# Reading an antibody interface with a CENP-V/GFA domain

The target is a CENP-V/GFA domain-containing protein from Streptomycetaceae: MAESIVVPDLWTGHCQCGDHAYEASGIPNDPHLCSCEHCTRLSGAPAMAWVGFHRDALKWTGPVGEPTYFSTWPTLHRGSCQRCRTQLTSVADGSDMIMVAIFSLSRSAELAPVGHSYREEAAPWMAITLAPDPQRRT

The starting binder is an antibody Fv with heavy and light variable domains: VH: EVQLVQSGAEVKKPGSSVKVSCKASGGSFSNSYISWVRQAPGQGLEWMGAINVLFDLTNYAQKFQGRVTITADESTSTAYMELSSLRSEDTAVYYCARFLRDGPRQWYWGQGTLVTVSS VL: NFMLTQPHSVSESPGKTVTISCTRSSGSIKKYNVQWYQQRPGSAPTTVIYEDTKRPSGVPDRFSGSIDSSSNSASLTISGLKTEDEADYYCQSSGSGNFNMIFGGGTKLTVL

The predicted pose of the binder on its target:
């Protein structure tokens, strides 16, 4: 049998206009929804979808580089494209992780959210049901 | 093959304007980012601005804001850089450089255009 | 913004190896792609390294690029030096926000 070559899992993403593109290697961590006021106001949507990568695993590969940041808290910074307004990243001071917007990734459909942060702050007219674990079907 | 061919050398008087062209071939011109970079005699490379051709979006270095205009003509696959209110310190070789969204993530360079500003 | 600092000049003999450094003043060097350009006198720059380590078609494998996170620097290494390698070399990386190509000050390589 031939030995397999282990290749790091590679995730690519970009903003709508392509100015900001990135690559993230490794295993995506904690895909989840968030309905906090900042997420809903910044996006205009009832929830945002996020997934984490180690900061050291994310590289900006587009012609413009890293997006500009807006601080929703003194220690939490949201990166977006100034041109097309795509929300891309959320970065907390002191964290080893960088959160990326799931739908900025080309492989977004592979990342089902496993939780919903600030669900209690979500609009009362909205109900979101997360998919069950497929390995536990009855 | 990606190639960039720029217009020929120009001699200009202070206070006038210059418009340098950059004709691109190879790959889709619409998928191009075109930067303009200049190099004064004996000096290093200085970025002036760029255009995202697909969306017709420009950005300029603060130093050149108000004096530089970058445009693109998709029908001729040609980008242009116009610099107004020329001064003697604008004497430089002006390069265009092209980055393709759907190719290797590198910049391809034009041959350069010498612009001399003298009285 | 940030600066990329290169040595002003380096020299080495044919057949030897030279390394040109490129140190980033702020932000982590590994977060952005680094390009290296060769410029011979009277000629336009040409790309010898892109995406930190990749060579365009036609660039010999004696040109290599690397990143050192601990010193926040990139390096261009040229082994088996040839007299035709005598040129100015520029590193370049991205800024944040807008379309920015930020260049190092350039390094004159002399092949003695």
């Amino acid at each position: 049998m031939a030995e397999s070559i282990v290749v790091p899992d590679l995730w690519t993403g970009h903003c709508q206009c392509g100015d900001h593109a990135y690559e993230a290697s490794g295993i995506p961590n904690d895909p989840h929804l968030c309905s906090c006021e900042h997420c809903t106001r910044l996006s205009g949507a009832p929830a945002m979808a996020w997934v984490g990568f180690h900061r050291d695993a994310l590289k900006w590969t587009g012609p413009v580089g890293e997006p500009t940041y807006f601080s929703t808290w003194p220690t939490l910074h949201r990166g977006s494209c100034q041109r097309c307004r795509t929300q891309l990243t959320s970065v907390a001071d002191g964290s080893d992780m960088i959160m990326v917007a799931i739908f900025s990734l080309s492989r977004s459909a592979e990342l089902a959210p496993v939780g919903h942060s600030y669900r209690e702050e979500a609009a009362p007219w909205m109900a979101i049901t997360l998919a069950p674990d497929p390995q536990r079907r009855t | 093959e990606v190639q960039l061919v720029q217009s020929g050398a120009e001699v200009k008087k202070p206070g006038s304007s210059v418009k340098v062209s950059c004709k691109a071939s190879g790959g889709s011109f619409s998928n191009s980012y075109i930067s303009w970079v200049r190099q004064a005699p004996g000096q290093g490379l200085e970025w002036m601005g760029a255009i995202n051709v697909l969306f017709d979006l420009t950005n300029y270095a603060q130093k050149f804001q108000g004096r530089v205009t970058i445009t693109a003509d998709e029908s001729t696959s040609t980008a242009y850089m116009e610099l107004s209110s020329l001064r003697s310190e604008d004497t430089a070789v002006y390069y265009c450089a092209r980055f393709l969204r759907d190719g290797p993530r590198q910049w391809y360079w034009g041959q350069g255009t010498l612009v001399t500003v003298s009285s | 913004n940030f600066m990329l600092t290169q040595p002003h000049s380096v020299s080495e003999s044919p057949g030897k190896t030279v390394t040109i450094s490129c140190t980033r003043s702020s932000g982590s060097i590994k977060k952005y792609n680094v390009q290296w350009y060769q410029q011979r006198p009277g000629s336009a720059p040409t790309t010898v390294i892109y995406e930190d380590t990749k060579r365009p078609s036609g660039v010999p494998d004696r040109f290599s690029g690397s990143i050192d996170s601990s010193s926040n620097s990139a390096s261009l290494t040229i082994s088996g030096l040839k007299t035709e390698d005598e040129a100015d070399y520029y590193c370049q990386s991205s800024g944040s926000g807008n379309f920015n190509m930020i260049f190092g000050g350039g390094t004159k390589l002399t092949v003695l």

The site consists mostly of target loops, around C17 to D19, T61 to E66, and R83, with E23, K59 and W60 on strands. Binder residues are marked heavy or light, and numbering runs sequentially along each chain. Every structure and every effect on binding here is a computed prediction, not a measurement. Each candidate is built on the best design so far, called the reference, and compared with it.

## Heavy L57Y + heavy R105H

Is this pair an upgrade over the starting design? No, it is predicted to be a large downgrade.

In the reference, heavy L57 in CDR-H2 rests against target R83, while heavy R105 in CDR-H3 touches target T61 and forms a salt bridge with E23. Histidine is shorter and mostly neutral, so it would probably lose that bridge. The candidate cannot be placed reliably on the target, however, and either substitution could be responsible.

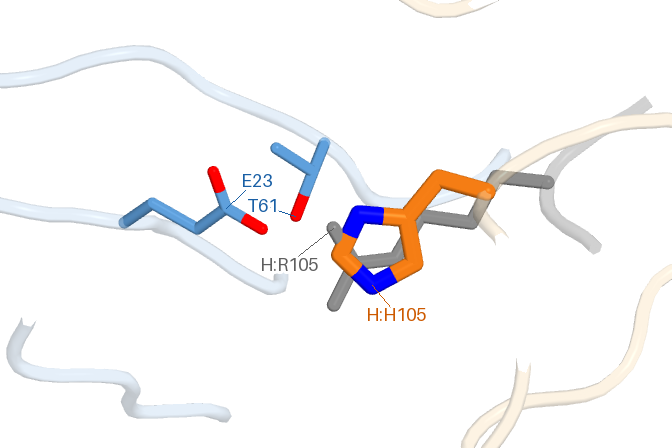
Heavy R105H is shown with the old side chain in gray, the new one in orange, and target E23 and T61 in blue. Dashes in these pictures mark polar contacts in a single prediction; the description keeps to bonds found in a majority of the models.

## Light Y32I

Does light Y32I hurt binding? No, it is predicted to help, and this candidate becomes the reference.

The CDR-L1 tyrosine lies against target W60 and hydrogen-bonds to E66, whereas isoleucine only grazes K59 and W60. Target E66 switches its salt bridge from light K31 to light R24, and light N33 loses contact with target T61. These contacts do not readily explain the gain, though the loop may settle more easily without the bulky ring.

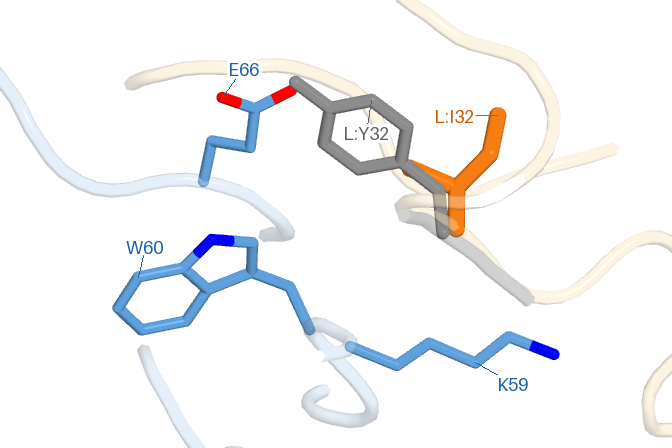
Light Y32I appears beside target K59, W60 and E66.

## Heavy L57K + light N98R

Would you rate this pair as positive, negative or null for affinity? Strongly negative, by prediction, so the reference stands.

Heavy L57 contacts target R83, and light N98 in CDR-L3 brushes target V64. Lysine would bring a positive charge toward an arginine, and the new arginine would put a long, charged chain near a valine. Both are plausible liabilities, but no dependable model of the complex emerges to confirm either.

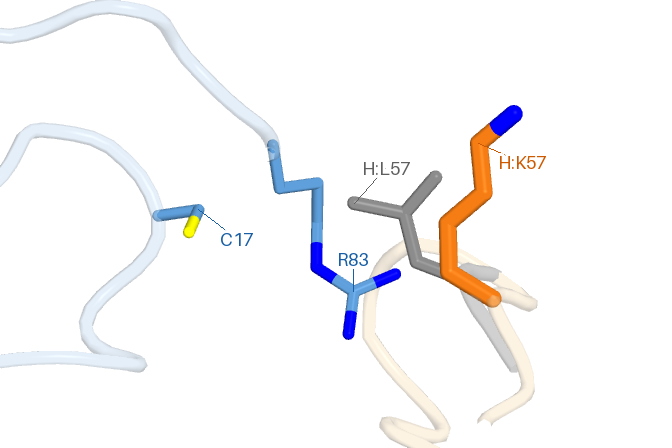
Heavy L57K is drawn with target C17 and R83.

## Light K30S + light N100P

Would these substitutions be expected to raise or lower binding? They are expected to raise it, and both are carried forward.

Light K30 in CDR-L1 gives up a salt bridge with target D56, leaving a serine that skims K59. In CDR-L3, light position 100 only brushes target P63 and V64, before and after. Elsewhere, heavy Y33 trades hydrogen bonds to the target's C17 to D19 backbone for contact with V64, while heavy F55 reaches target Q16 and heavy F99 reaches target G62. Proline may shift the fit by stiffening its loop, but its contribution cannot be separated from the serine's.

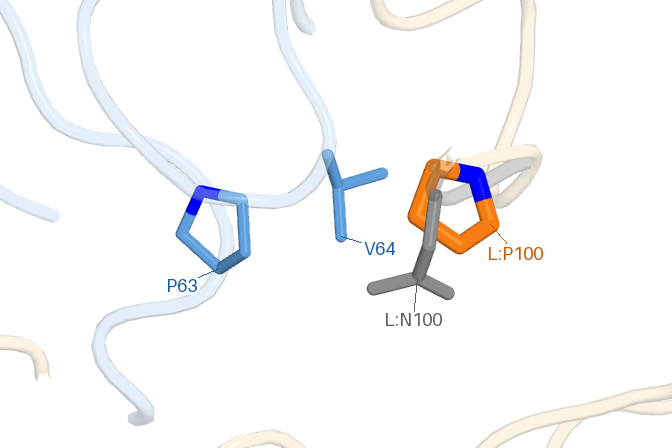
Light N100P is shown near target P63 and V64.

## Light I32P + light S94P

Do these two prolines damage binding? They do not: predicted binding improves, and both join the reference.

Light I32 has only glancing contacts, whereas P32 makes a backbone hydrogen bond to target K59. In CDR-L3, light P94 keeps the serine's contact with target V64 and adds G65. Light S30 also gains a backbone hydrogen bond to target K59, light K31 settles against target E66, and heavy N52 against target D19. Because proline restricts backbone rotation, the pair may hold the light loops in a shape that suits the site.

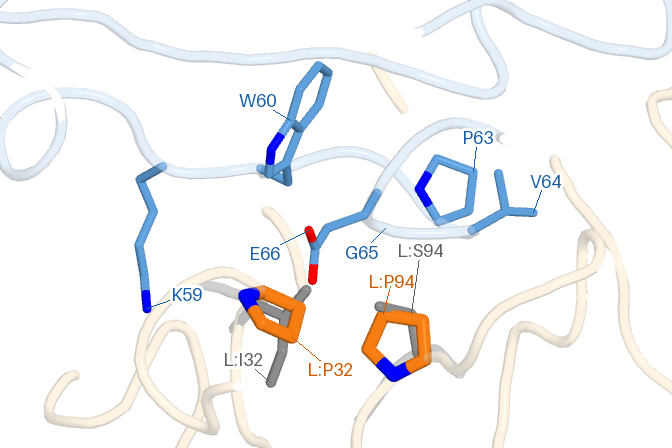
Light I32P + light S94P are shown with target K59, W60 and P63 to E66.

## Heavy L57W + heavy W107K

Is this combination an upgrade over the reference? No, it is computed to be a steep downgrade and is dropped.

Heavy W57 keeps the leucine's contact with target R83 and extends to C17 and C84. In CDR-H3, heavy W107 lies against target P63, but lysine finds no lasting partner. Aromatic rings pair well with proline, so losing that contact may outweigh the added surface, although the new tryptophan could also fit poorly.

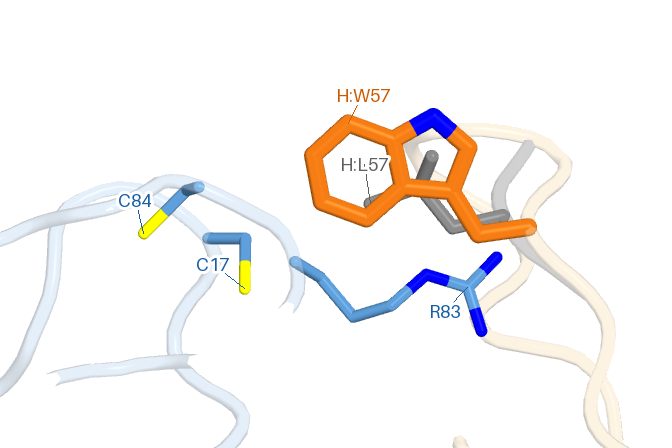
Heavy L57W appears with target C17, R83 and C84.

## Light P94T

Does light P94T hurt binding? Yes, predicted binding falls, so the proline stays.

Both residues touch target V64 and G65, so the contacts do not account for the difference. This single substitution does show that proline is favored over threonine here, perhaps because it restrains CDR-L3.

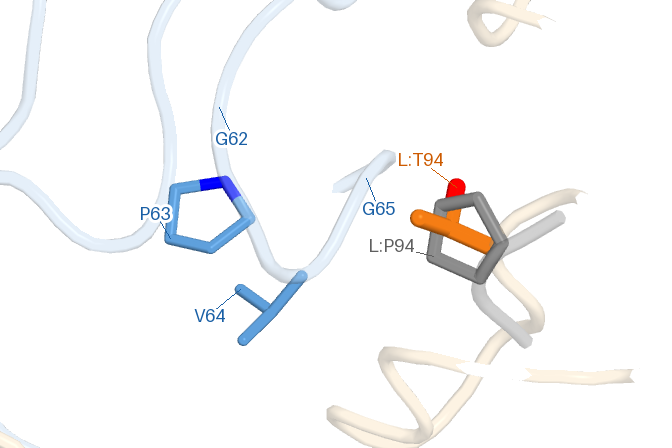
Light P94T is drawn beside target G62, P63, V64 and G65.

## Heavy F55Y

Is heavy F55Y positive, negative or null for affinity? Most likely null, according to the prediction, and the reference keeps phenylalanine.

This CDR-H2 ring sits against target C17. Tyrosine preserves that contact, reaches Q16 and hydrogen-bonds to it. A new hydrogen bond can simply replace one with water, which may be why it brings no clear benefit.

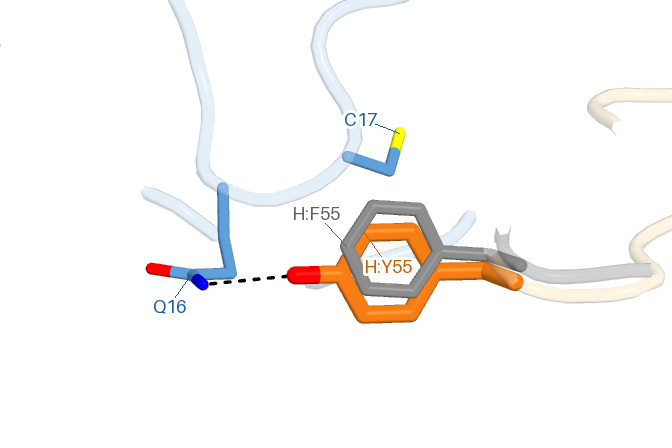
Heavy F55Y is shown with target Q16 and C17.

## Heavy F99P + light N33I

Should this pair raise or lower binding? It is expected to lower it sharply, and neither substitution is kept.

In the reference, heavy F99 in CDR-H3 covers target G62 and P63, and light N33 in CDR-L1 hydrogen-bonds to target W60, backbone to backbone. Proline removes the aromatic surface, while branched isoleucine might disturb the backbone pairing. Both ideas are tentative because the candidate's position on the target is uncertain.

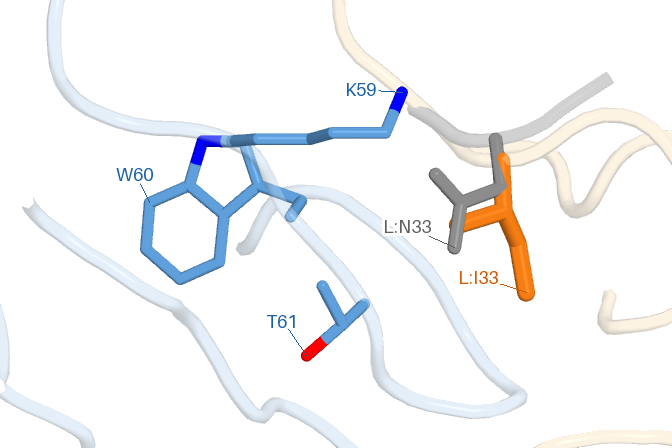
Light N33I appears near target K59, W60 and T61.

## Heavy F99L

Does heavy F99L alone damage binding? It does: modelled binding suffers greatly, and phenylalanine stays.

Leucine still touches target P63 but no longer reaches G62. Heavy R105 loses its salt bridge with target E23, heavy N52 eases away from target D19, and heavy R101 shifts from target G18 to the C17 backbone. Hydrophobicity alone seems insufficient, and the broad, flat ring may help position its neighbors.

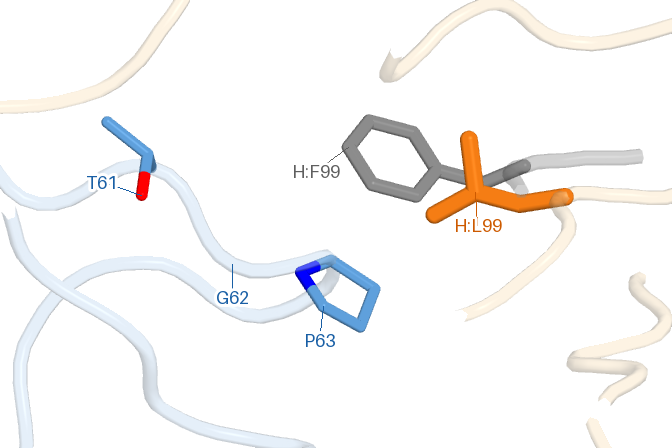
Heavy F99L is drawn with target T61, G62 and P63.

## Heavy R101F

Is heavy R101F an upgrade? No, it is predicted to be a sideways move, so the arginine remains.

Both side chains contact target G18 from CDR-H3. Phenylalanine also reaches P63, but packing is lost between heavy N52 and target D19 and between heavy F99 and target G62. The gain and the losses may roughly cancel.

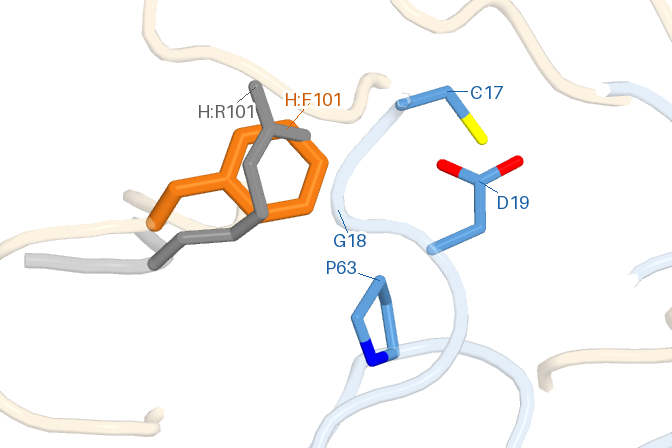
Heavy R101F is shown beside target C17, G18, D19 and P63.

## Heavy Y33V + heavy L57E

Does this pair hurt binding? Yes, the predicted harm is large, and the reference is unchanged.

Heavy Y33 in CDR-H1 spans target D19, P63 and V64, whereas valine reaches only P63. Heavy E57 stays against target R83 and adds a salt bridge, yet hydrogen bonds from heavy T58 to target R83 and from heavy N52 to target C17 disappear. Losing a ring that bridges two target loops is a plausible cause, though the glutamate may contribute despite its complementary charge.

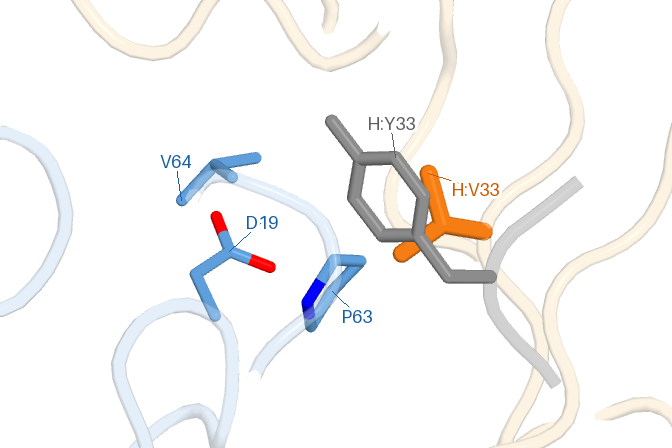
Heavy Y33V appears with target D19, P63 and V64.

## Light D52Y + light G95F

How do these two aromatic substitutions rate for affinity? They are computed to be strongly negative and are set aside.

Light D52 in CDR-L2 forms a salt bridge with target K59, which tyrosine cannot reproduce. Light G95 in CDR-L3 just skims target V64, and a large ring could crowd that spot or strain the loop. Without a trustworthy bound structure, both explanations remain inferences.

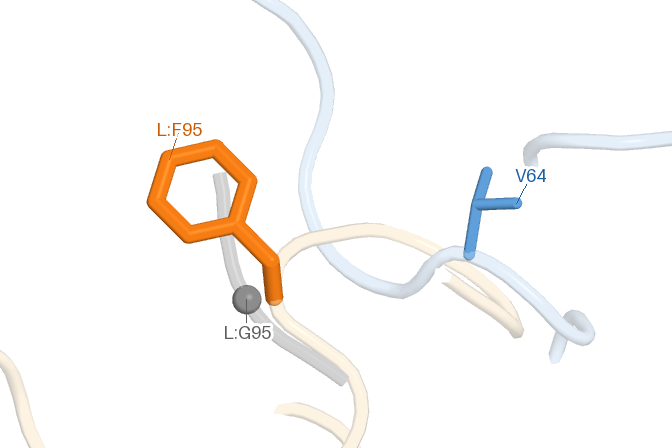
Light G95F is laid onto the earlier design's pose, near target V64.

## Light P32Y + light P100N

Would restoring these two starting residues raise or lower binding? It is expected to lower it greatly, so both prolines stay.

Light Y32 regains its contacts with target W60 and E66 but lacks the backbone hydrogen bond to K59. Light N100 grazes only target P63, where proline also brushes V64. Heavy Y33 returns to hydrogen bonding with target G18 and D19 and leaves V64, while heavy F99 leaves target G62. This suggests that a close fit around the target's P63 loop matters more than those extra hydrogen bonds.

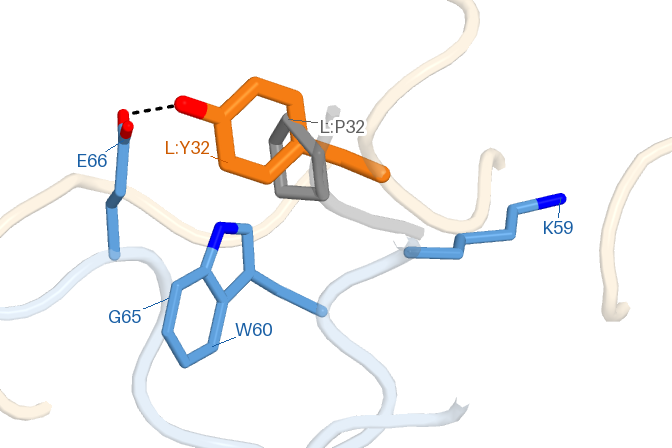
Light P32Y is drawn with target K59, W60, G65 and E66.

## Heavy N52D + light D52P

Does this combination damage binding? It does: predicted binding suffers severely, and the reference holds.

Heavy N52 in CDR-H2 hydrogen-bonds to target D19 and the C17 backbone. Aspartate would lose the side-chain donor and face a like charge, while light P52 would remove the charged partner of target K59. No reliable bound arrangement is found, and the two effects cannot be told apart.

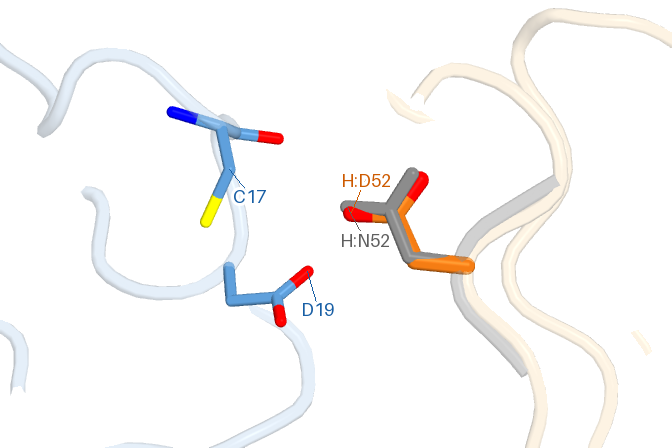
Heavy N52D is laid onto the earlier design's pose, beside target C17 and D19.

## What this target wants from a binder

The best design carries light K30S + Y32P + S94P + N100P and is predicted to bind far better than the start, with a confidently modelled interface: VH: EVQLVQSGAEVKKPGSSVKVSCKASGGSFSNSYISWVRQAPGQGLEWMGAINVLFDLTNYAQKFQGRVTITADESTSTAYMELSSLRSEDTAVYYCARFLRDGPRQWYWGQGTLVTVSS VL: NFMLTQPHSVSESPGKTVTISCTRSSGSISKPNVQWYQQRPGSAPTTVIYEDTKRPSGVPDRFSGSIDSSSNSASLTISGLKTEDEADYYCQSPGSGNFPMIFGGGTKLTVL

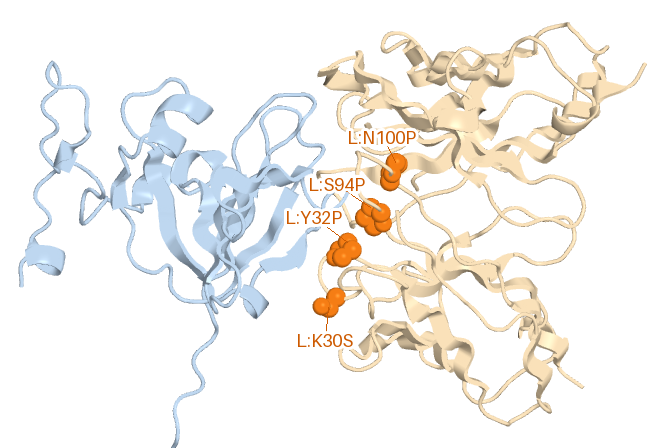
The whole final complex shows the target in pale blue, the binder in pale orange, and side chains that differ from the start as orange spheres.

The predictions favor aromatic side chains around target P63, supplied by heavy Y33, F99 and W107, although only F99 is tested alone. They also favor prolines at light 32, 94 and 100, with the most direct evidence at 94. In that setting, the CDR-L1 backbone hydrogen-bonds to target K59 and W60, and CDR-L3 lies against target V64 and G65.

Around this center, the favored design keeps an amide at heavy 52 for target D19, a positive charge at heavy 105 for target E23, and a negative charge at light 52 for target K59. Leucine is the safest choice at heavy 57, though every replacement comes paired with another substitution. Heavy 55 tolerates tyrosine and heavy 101 tolerates phenylalanine.

The predictions argue against shrinking the central rings, removing those polar partners, or assuming that an extra hydrogen bond or salt bridge must improve a design.